Designing a minibinder against a Chloroflexota thioesterase

An exposed β-strand offers backbone hydrogen bonds to almost any partner, so a binder must find its specificity in the side chains around it. On this target, a thioesterase family protein from Chloroflexota, that means covering a greasy helical patch while accommodating the charged groups nearby. Every structure and binding outcome described here is computed, and none is measured.

Target sequence: MIIPLSQIPAPFTSSPVAIDRSWLDPNGHVNMAYFMVISERGLDQAWTAMGIGWEYARETGLSTFAAEVHTRYLRELMGNDTPTVTFHALEVDDKRLHGVSEIRNPAEGTVAATTEQLWLHVDLSTRRVTPWPGDVRERLEAWVAAHRVLGPVDWAGRGVKMPRR

Starting binder, 79 residues: SELVYEKTEKFNHKGREVIVEVEIYRDEDGSYDIDLSIKIYEDGNLLLSIKALYYSSKKSLEEVLEIVDEFIAVVLKRN

Folding the sequences together gives this model.
């Protein structure tokens, strides 16, 4: 369900994402590859709330593809953890959405991973990048505006580099 | 920190060109920092660029390499 513009949460936070036992390494930790799956499941909820998710794609034939994903893995997740995923919309233009997400472990009060994303709006029938419809663009602008209260993200918009040697 | 592993691979997967770059550094405390980049192209167009930084404080280099291999496998399976 699309969230009314007066009720936009800052940031969007998903319901808990269940961890599948098959994602665990021999030490009982979630393999870092499956942090991408956790992120996707949480972001599906954010996309639904912003009105650009599955229903939007079914109704319009327009969707979003990730062009770039930059992830930092900060802490392990265990099989019994119940992580949540946040979405912080940073910027939208005619055809792109720039945002950041955290995979959080609420029981520990920690951030397990951070992700920077660049999303492209795509016409599924032509496979071409296409402008947002006007009403959609206006809604996404409201999300970006609502999220300005969260402040700048100093690690976003920079290349991913190893710490100084 | 000290560079202890470096690999660049270029191959085709499902008709798409994949470029994988891995650098692993060992810190003074014996932990590892991993800089992993995966790019997937179709007909010369970049479809997806993934950059991942991973820090491992309690794993051997062999264990870290296994994690990197699994990460790459999952990316390829899902794309």
């Amino acid at each position: 369900m699309i969230i009314p513009l007066s009720q936009i949460p800052a940031p969007f936070t998903s319901s808990p994402v269940a961890i599948d036992r098959s994602w665990l390494d021999p030490n009982g930790h979630v393999n870092m590859a499956y942090f991408m799956v956790i992120s996707e499941r949480g972001l599906d909820q954010a996309w639904t709330a912003m009105g650009i998710g599955w229903e939007y794609a079914r109704e319009t034939g327009l969707s979003t593809f990730a062009a770039e994903v930059h992830t930092r893995y900060l802490r392990e997740l265990m099989g019994n953890d119940t992580p949540t995923v946040t979405f912080h919309a940073l910027e939208v233009d005619d055809k792109r959405l720039h945002g950041v997400s955290e995979i959080r472990n609420p029981a520990e009060g920690t951030v397990a991973a951070t992700t920077e994303q660049l999303w492209l709006h795509v016409d599924l029938s032509t496979r071409r990048v296409t402008p947002w419809p006007g009403d959609v663009r206006e809604r996404l602008e409201a999300w970006v505006a609502a999220h300005r209260v969260l402040g700048p993200v100093d690690w976003a918009g920079r290349g991913v580099k190893m710490p100084r040697r | 920190s000290e560079l202890v592993y470096e690999k660049t691979e270029k191959f085709n997967h499902k008709g798409r060109e994949v470029i994988v770059e891995v650098e692993i550094y060992r810190d003074e405390d014996g932990s590892y920092d991993i800089d992993l980049s995966i790019k997937i192209y179709e007909d010369g167009n970049l479809l997806l660029s993934i950059k991942a930084l991973y820090y491992s404080s309690k794993k051997s280099l062999e264990e870290v390499l296994e994690i990197v291999d699994e990460f790459i496998a999952v990316v390829l399976k899902r794309n």

The binder's fourth strand pairs with the target strand running from Ala67 to Tyr73, and its helix lies across target residues Met32 to Glu40. Each trial mutates the binder's parent sequence, meaning the best design so far.

1. The first mutation is p.Phe71Leu, at a helix position that packs against target Met32, Ala33, Met36 and Tyr73. Should it be made, recognition of the target is predicted to deteriorate. The variant cannot be placed reliably, so its contacts are unknown, but leucine may be too small to fill the space the ring occupies. The parent sequence stays.

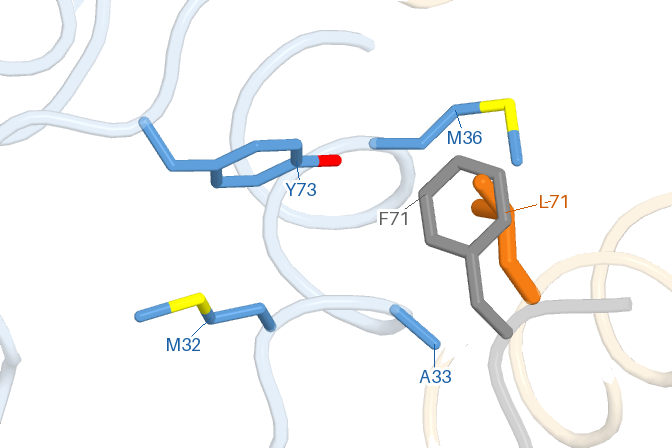
The p.Phe71Leu site with target Met32, Ala33, Met36 and Tyr73, with the old side chain gray, the new one orange and target residues blue. Each close-up shows one of several predicted models, with close polar atoms joined by dashes; some don't hold up in repeat predictions, and the text doesn't count them.

2. Next, p.Lys59Tyr replaces a loop lysine that forms a salt bridge with target Asp25. The variant is expected to fall short of the parent sequence in binding, and is dropped. Tyrosine still hydrogen-bonds to Asp25, and binder Lys58 picks up target Glu76. Losing the charge at 59 may be the cost, though a neutral residue there need not always hurt.

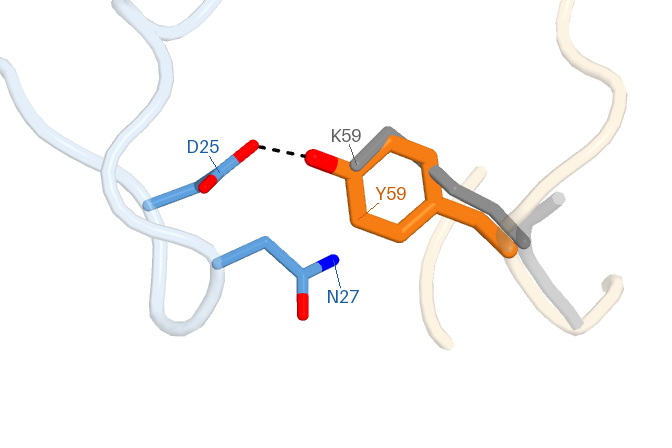
The p.Lys59Tyr site with target Asp25 and Asn27, the old binder laid onto the new pose.

3. In p.Ile67Phe/p.Arg78Val, both changes fall in the helix, where Ile67 rests on target Met32 and Arg78 pairs with target Glu40. Predicted affinity goes down, and neither is kept. No trustworthy pose emerges. Valine cannot make the salt bridge and phenylalanine may crowd Met32, but the effects cannot be separated.

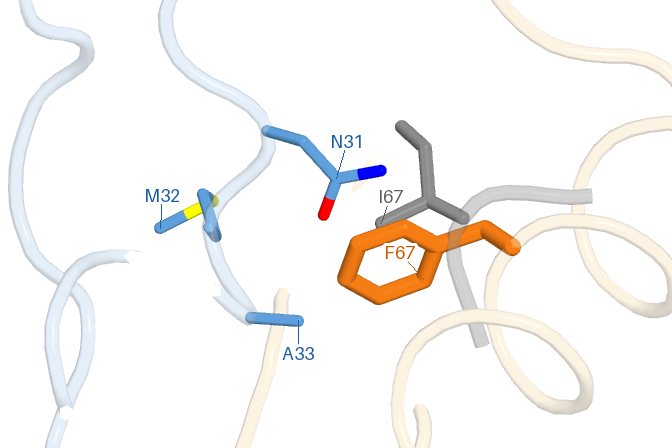
The p.Ile67Phe site with target Asn31, Met32 and Ala33.

4. The mutation p.Lys51Arg sits in the pairing strand, where lysine bonds through its backbone to target Val69 and Thr71 and leans on His70. Versus the parent sequence, the variant binds about equally well in the model. Arginine keeps the charge and the same contacts, which probably explains the tie. Lysine is retained.

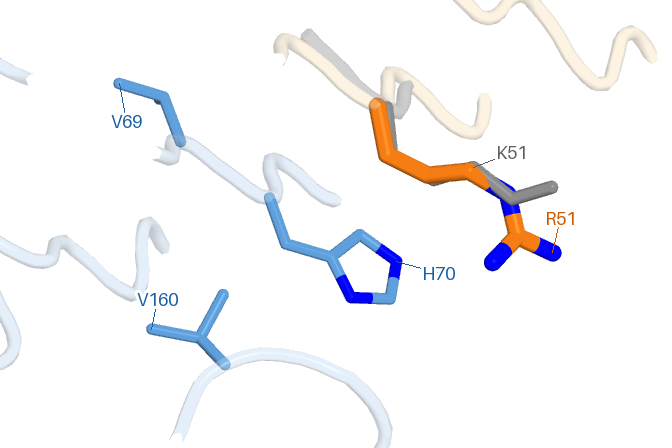
The p.Lys51Arg site with target Val69, His70 and Val160.

5. In p.Asp35Glu/p.Val74Leu, the third-strand aspartate touches target Met162, and the helix valine touches target Ala33, Tyr34 and Met36. The variant's predicted affinity stays about level. Both longer side chains keep their partners, while a little packing appears elsewhere and binder Glu42 loses its salt bridge to target Arg127. The pair seems merely tolerated and is not adopted.

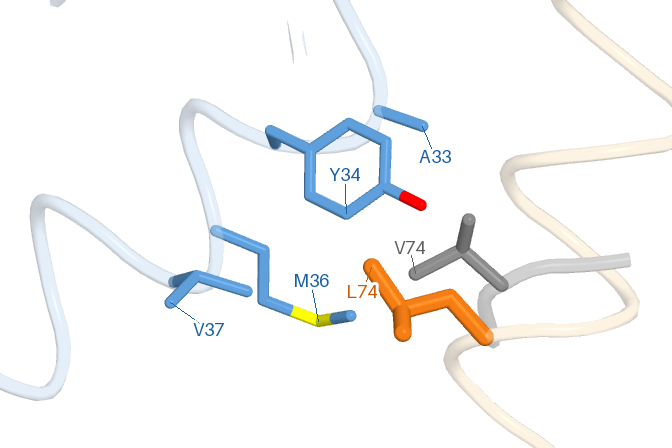
The p.Val74Leu site with target Ala33, Tyr34, Met36 and Val37.

6. With p.Leu53Glu we return to the pairing strand, where leucine makes backbone bonds to target Thr71 and Tyr73 and lies against Arg72 and Val160. Recognition of the target is predicted to improve. Glutamate preserves the pairing and adds a salt bridge to Arg72 and a hydrogen bond to His70. This polar face of the target strand apparently suits a carboxylate, even though the link from binder Glu42 to target Arg127 lapses. This becomes the parent sequence.

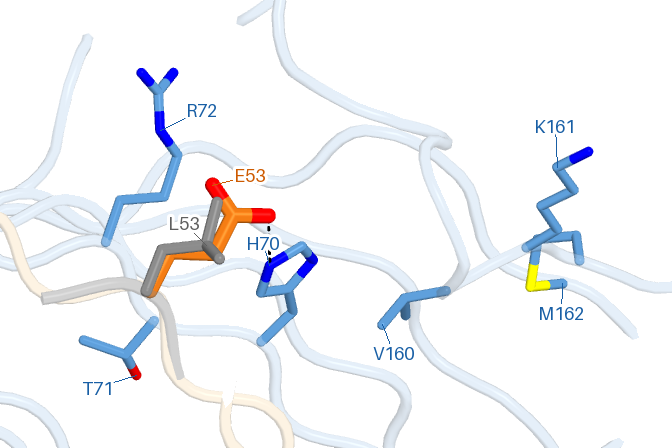
The p.Leu53Glu site with target His70, Thr71, Arg72 and Val160.

7. The neighbouring stretch of strand carries p.Ile50Leu, where isoleucine only grazes target Val69. The variant is expected to equal the parent sequence in binding. Leucine is just as marginal a contact, so the interface probably has little to gain or lose. Isoleucine stays.

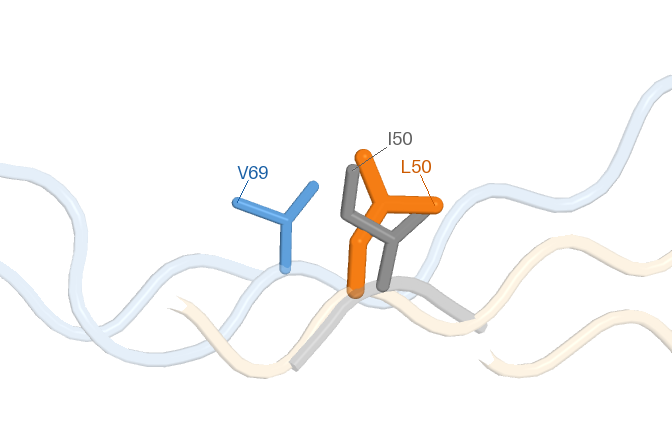
The p.Ile50Leu site with target Val69.

8. The mutation p.Glu53Val replaces the carboxylate that engages target His70 and Arg72. Predicted affinity drops sharply, and Glu53 stays. Only the backbone bonds survive at this position, and the binder shifts, bringing its Arg16 near the like charge of target Arg127 and parting its Lys59 from target Glu76. Valine favors strands, but that apparently cannot replace the side-chain interactions.

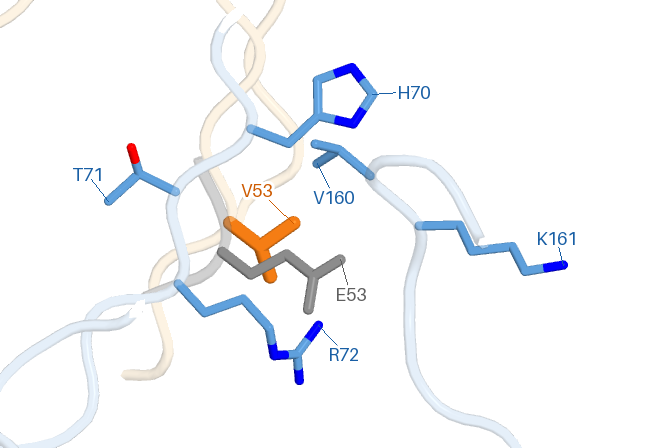
The p.Glu53Val site with target His70, Thr71 and Arg72.

9. In p.Phe71Ile, the ring being replaced covers target Met32, Ala33 and Met36. The variant binds worse than the parent sequence in the model and is set aside. Isoleucine reaches only Ala33, leaving the methionines. Together with the leucine result, this suggests that the patch needs a large, flat side chain, and that hydrophobicity alone is not enough.

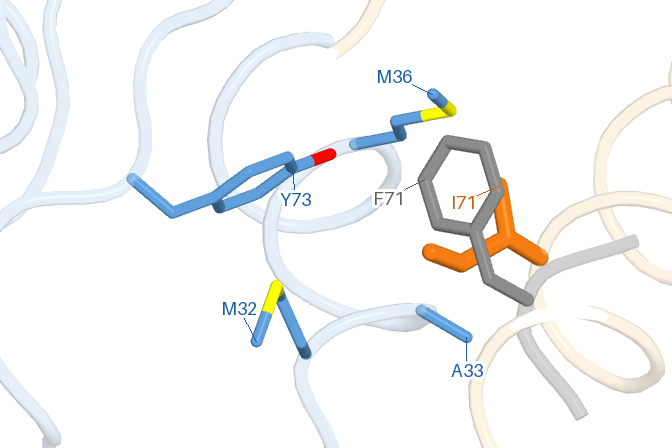
The p.Phe71Ile site with target Met32, Ala33, Met36 and Tyr73.

10. The mutation p.Glu53Pro alters a residue whose side chain holds target His70 and Arg72 and whose backbone pairs with Thr71 and Tyr73. Predicted affinity sinks far below that of the parent sequence, which stays. No dependable pose is found. Proline lacks both the charge and an amide hydrogen, so it probably disrupts the strand pairing too.

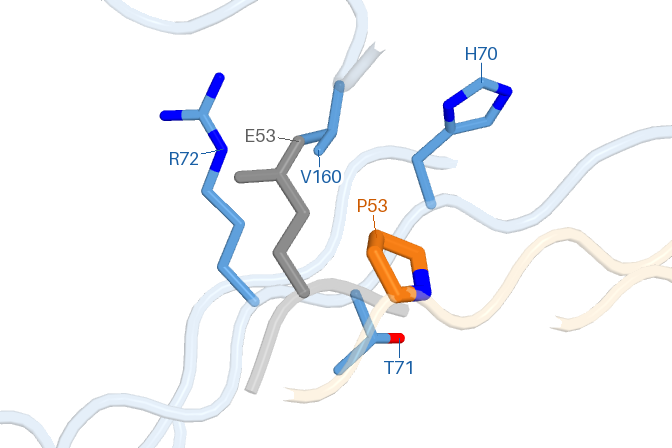
The p.Glu53Pro site with target His70, Thr71, Arg72 and Val160.

11. Should p.Glu53Ser put a short hydroxyl in place of that same partner of target His70 and Arg72, recognition is predicted to deteriorate, though less than with valine or proline. Serine keeps the backbone bonds and the hydrogen bond to His70, which may soften the loss, but it no longer engages Arg72. Glutamate is retained.

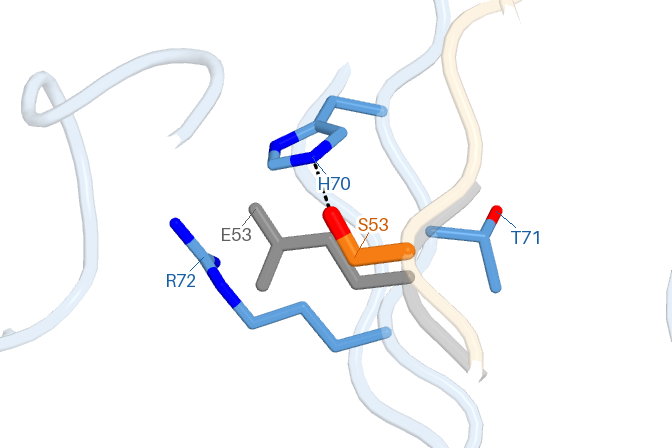
The p.Glu53Ser site with target His70, Thr71 and Arg72.

12. Further along the strand, p.Tyr55Pro replaces a tyrosine that just brushes target Tyr73. The variant is expected to match the parent sequence in binding, and is not carried forward. Proline settles against Tyr73. It is probably tolerated because position 55 lies beyond the backbone bonds to the target.

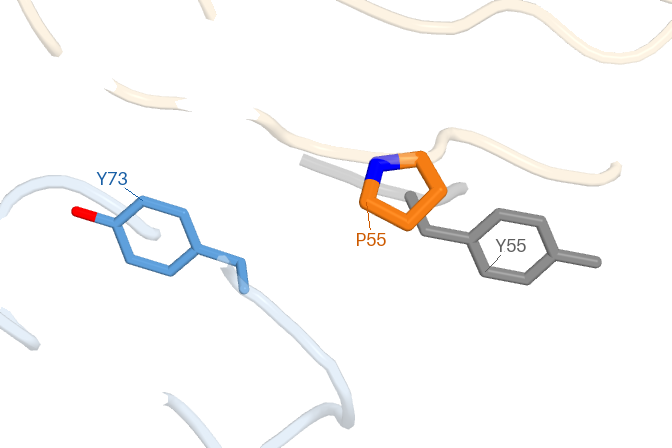
The p.Tyr55Pro site with target Tyr73.

13. The pair p.Glu53His/p.Lys59Phe changes the partner of target His70 and Arg72 along with the loop lysine, which in this parent pairs with target Glu76. Predicted affinity falls steeply, and both are discarded. Histidine keeps only its backbone link to Thr71, and phenylalanine skims target Asp25, Asn27 and His29. Salt bridges gained by binder Glu42 and Lys58 apparently do not compensate, but this trial alone cannot divide the blame.

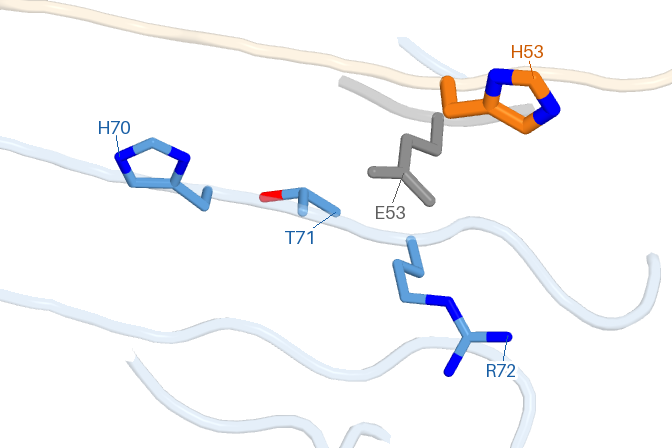
The p.Glu53His site with target His70, Thr71 and Arg72.

14. Now p.Lys51Arg is made with Glu53 present, the lysine still pairing with target Val69 and Thr71 and touching His70. Versus the parent sequence, the variant binds better in the model and takes its place. Arginine makes the same contacts, and binder Val74 gains packing on target Met36. The contacts do not really explain why this mutation helps now when it was neutral before.

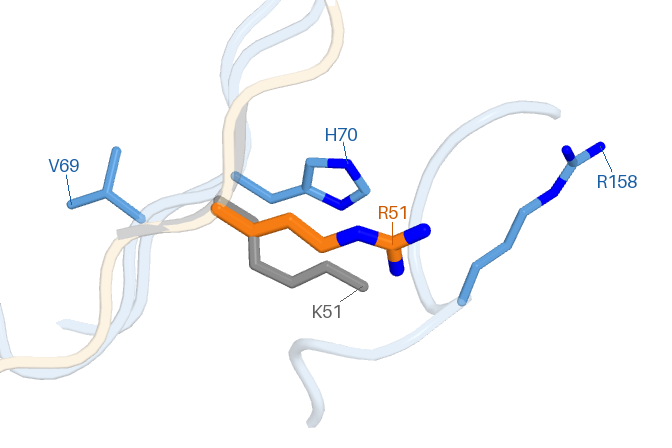
The p.Lys51Arg site with target Val69, His70 and Arg158.

15. Here p.Glu53His is made alone, replacing the glutamate paired with target Arg72. Predicted affinity sinks far below that of the parent sequence, which stays. Histidine keeps the backbone bonds and still touches Arg72, but the salt bridge is gone. Negative charge thus seems to matter more than mere contact, and this mutation could account for much of the loss in trial 13.

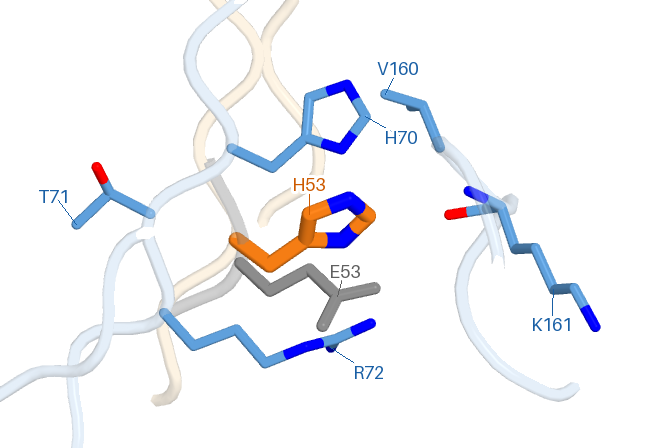
The p.Glu53His site with target His70, Thr71, Arg72 and Val160.

16. The mutation p.Tyr54Lys replaces a strand tyrosine that packs on target Met32 and Tyr73 and hydrogen-bonds to Glu76. Should it be made, recognition is predicted to improve greatly. Lysine gives up Met32, still lies along Tyr73 and forms a salt bridge with Glu76. A flexible hydrocarbon stem with a positive tip plausibly suits an aromatic ring beside an acid. This is the new parent sequence.

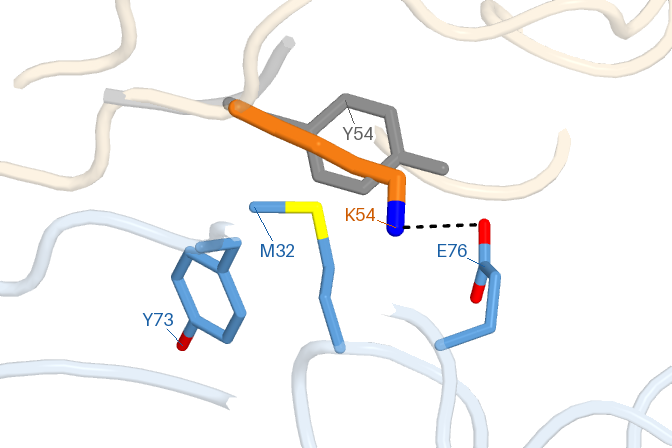
The p.Tyr54Lys site with target Met32, Tyr73 and Glu76.

17. In p.Lys59Met, the loop lysine starts out bonded to target His29 and Glu76. The variant is expected to equal the parent sequence in binding, so lysine stays. Methionine hardly reaches target Asp25 and Asn27, while binder Glu53 and Tyr55 gain packing on target Met162. The charge at 59 looks dispensable here, perhaps because binder Lys54 can serve Glu76.

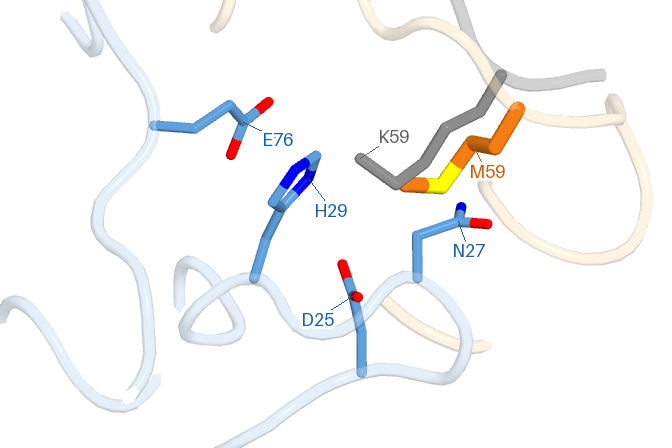
The p.Lys59Met site with target Asp25, Asn27, His29 and Glu76.

18. In p.Leu47Ile/p.Val75Leu, the strand leucine is at the fringe of target Ala66 and Ala67, and the helix valine packs on target Met36. Predicted affinity goes up, and both are kept. Ile47 remains peripheral and Leu75 stays on Met36, while binder Ile50 and Tyr55 gain packing on target Val69 and Asn31, respectively. The fit may be snugger overall, but neither mutation can be credited alone.

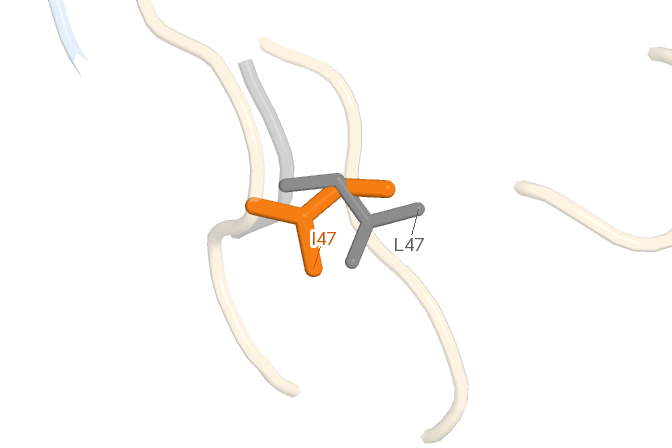
The p.Leu47Ile site, with no target residue close enough to be drawn.

The best design carries p.Leu47Ile/p.Lys51Arg/p.Leu53Glu/p.Tyr54Lys/p.Val75Leu. It is predicted to bind far better than the starting binder, and its interface is modelled with confidence.

Final sequence: SELVYEKTEKFNHKGREVIVEVEIYRDEDGSYDIDLSIKIYEDGNLILSIRAEKYSSKKSLEEVLEIVDEFIAVLLKRN

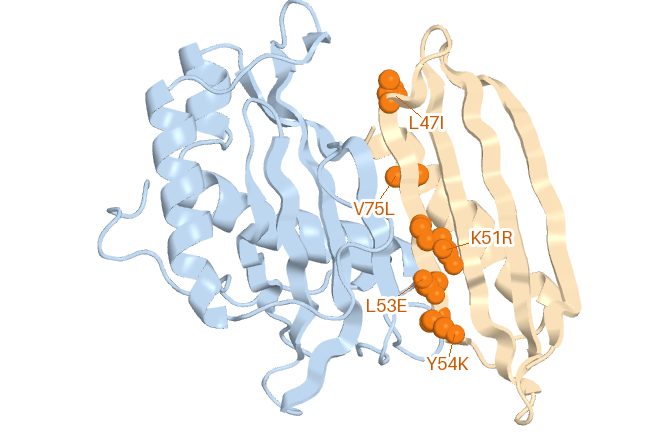
The whole final complex, with the target pale blue, the binder pale orange and the side chains that differ from the start as orange spheres.

The predictions favor a binder that pairs with the target strand through the backbone of positions 49, 51 and 53. Position 53 does best as glutamate, facing target Arg72 and His70; leucine and serine are poorer, and valine, histidine and proline much poorer. Arginine at 51 equals or beats lysine. Lysine is strongly favored over tyrosine at 54, although its salt bridge to target Glu76 does not appear in the final model, so the reason remains tentative.

On the helix, the predictions favor phenylalanine at 71 over target Met32, Ala33 and Met36, surrounded by aliphatic residues at 67, 74 and 75. Binder Arg78 pairs with target Glu40 and Lys59 with target Asp25 in the final model, but Arg78 was never changed alone, and the charge at 59 seems to matter only in some backgrounds. Positions 50 and 55 tolerate the changes tried. Above all, avoid losing the acid at 53, putting proline within the paired segment, or trading the ring at 71 for a smaller aliphatic side chain.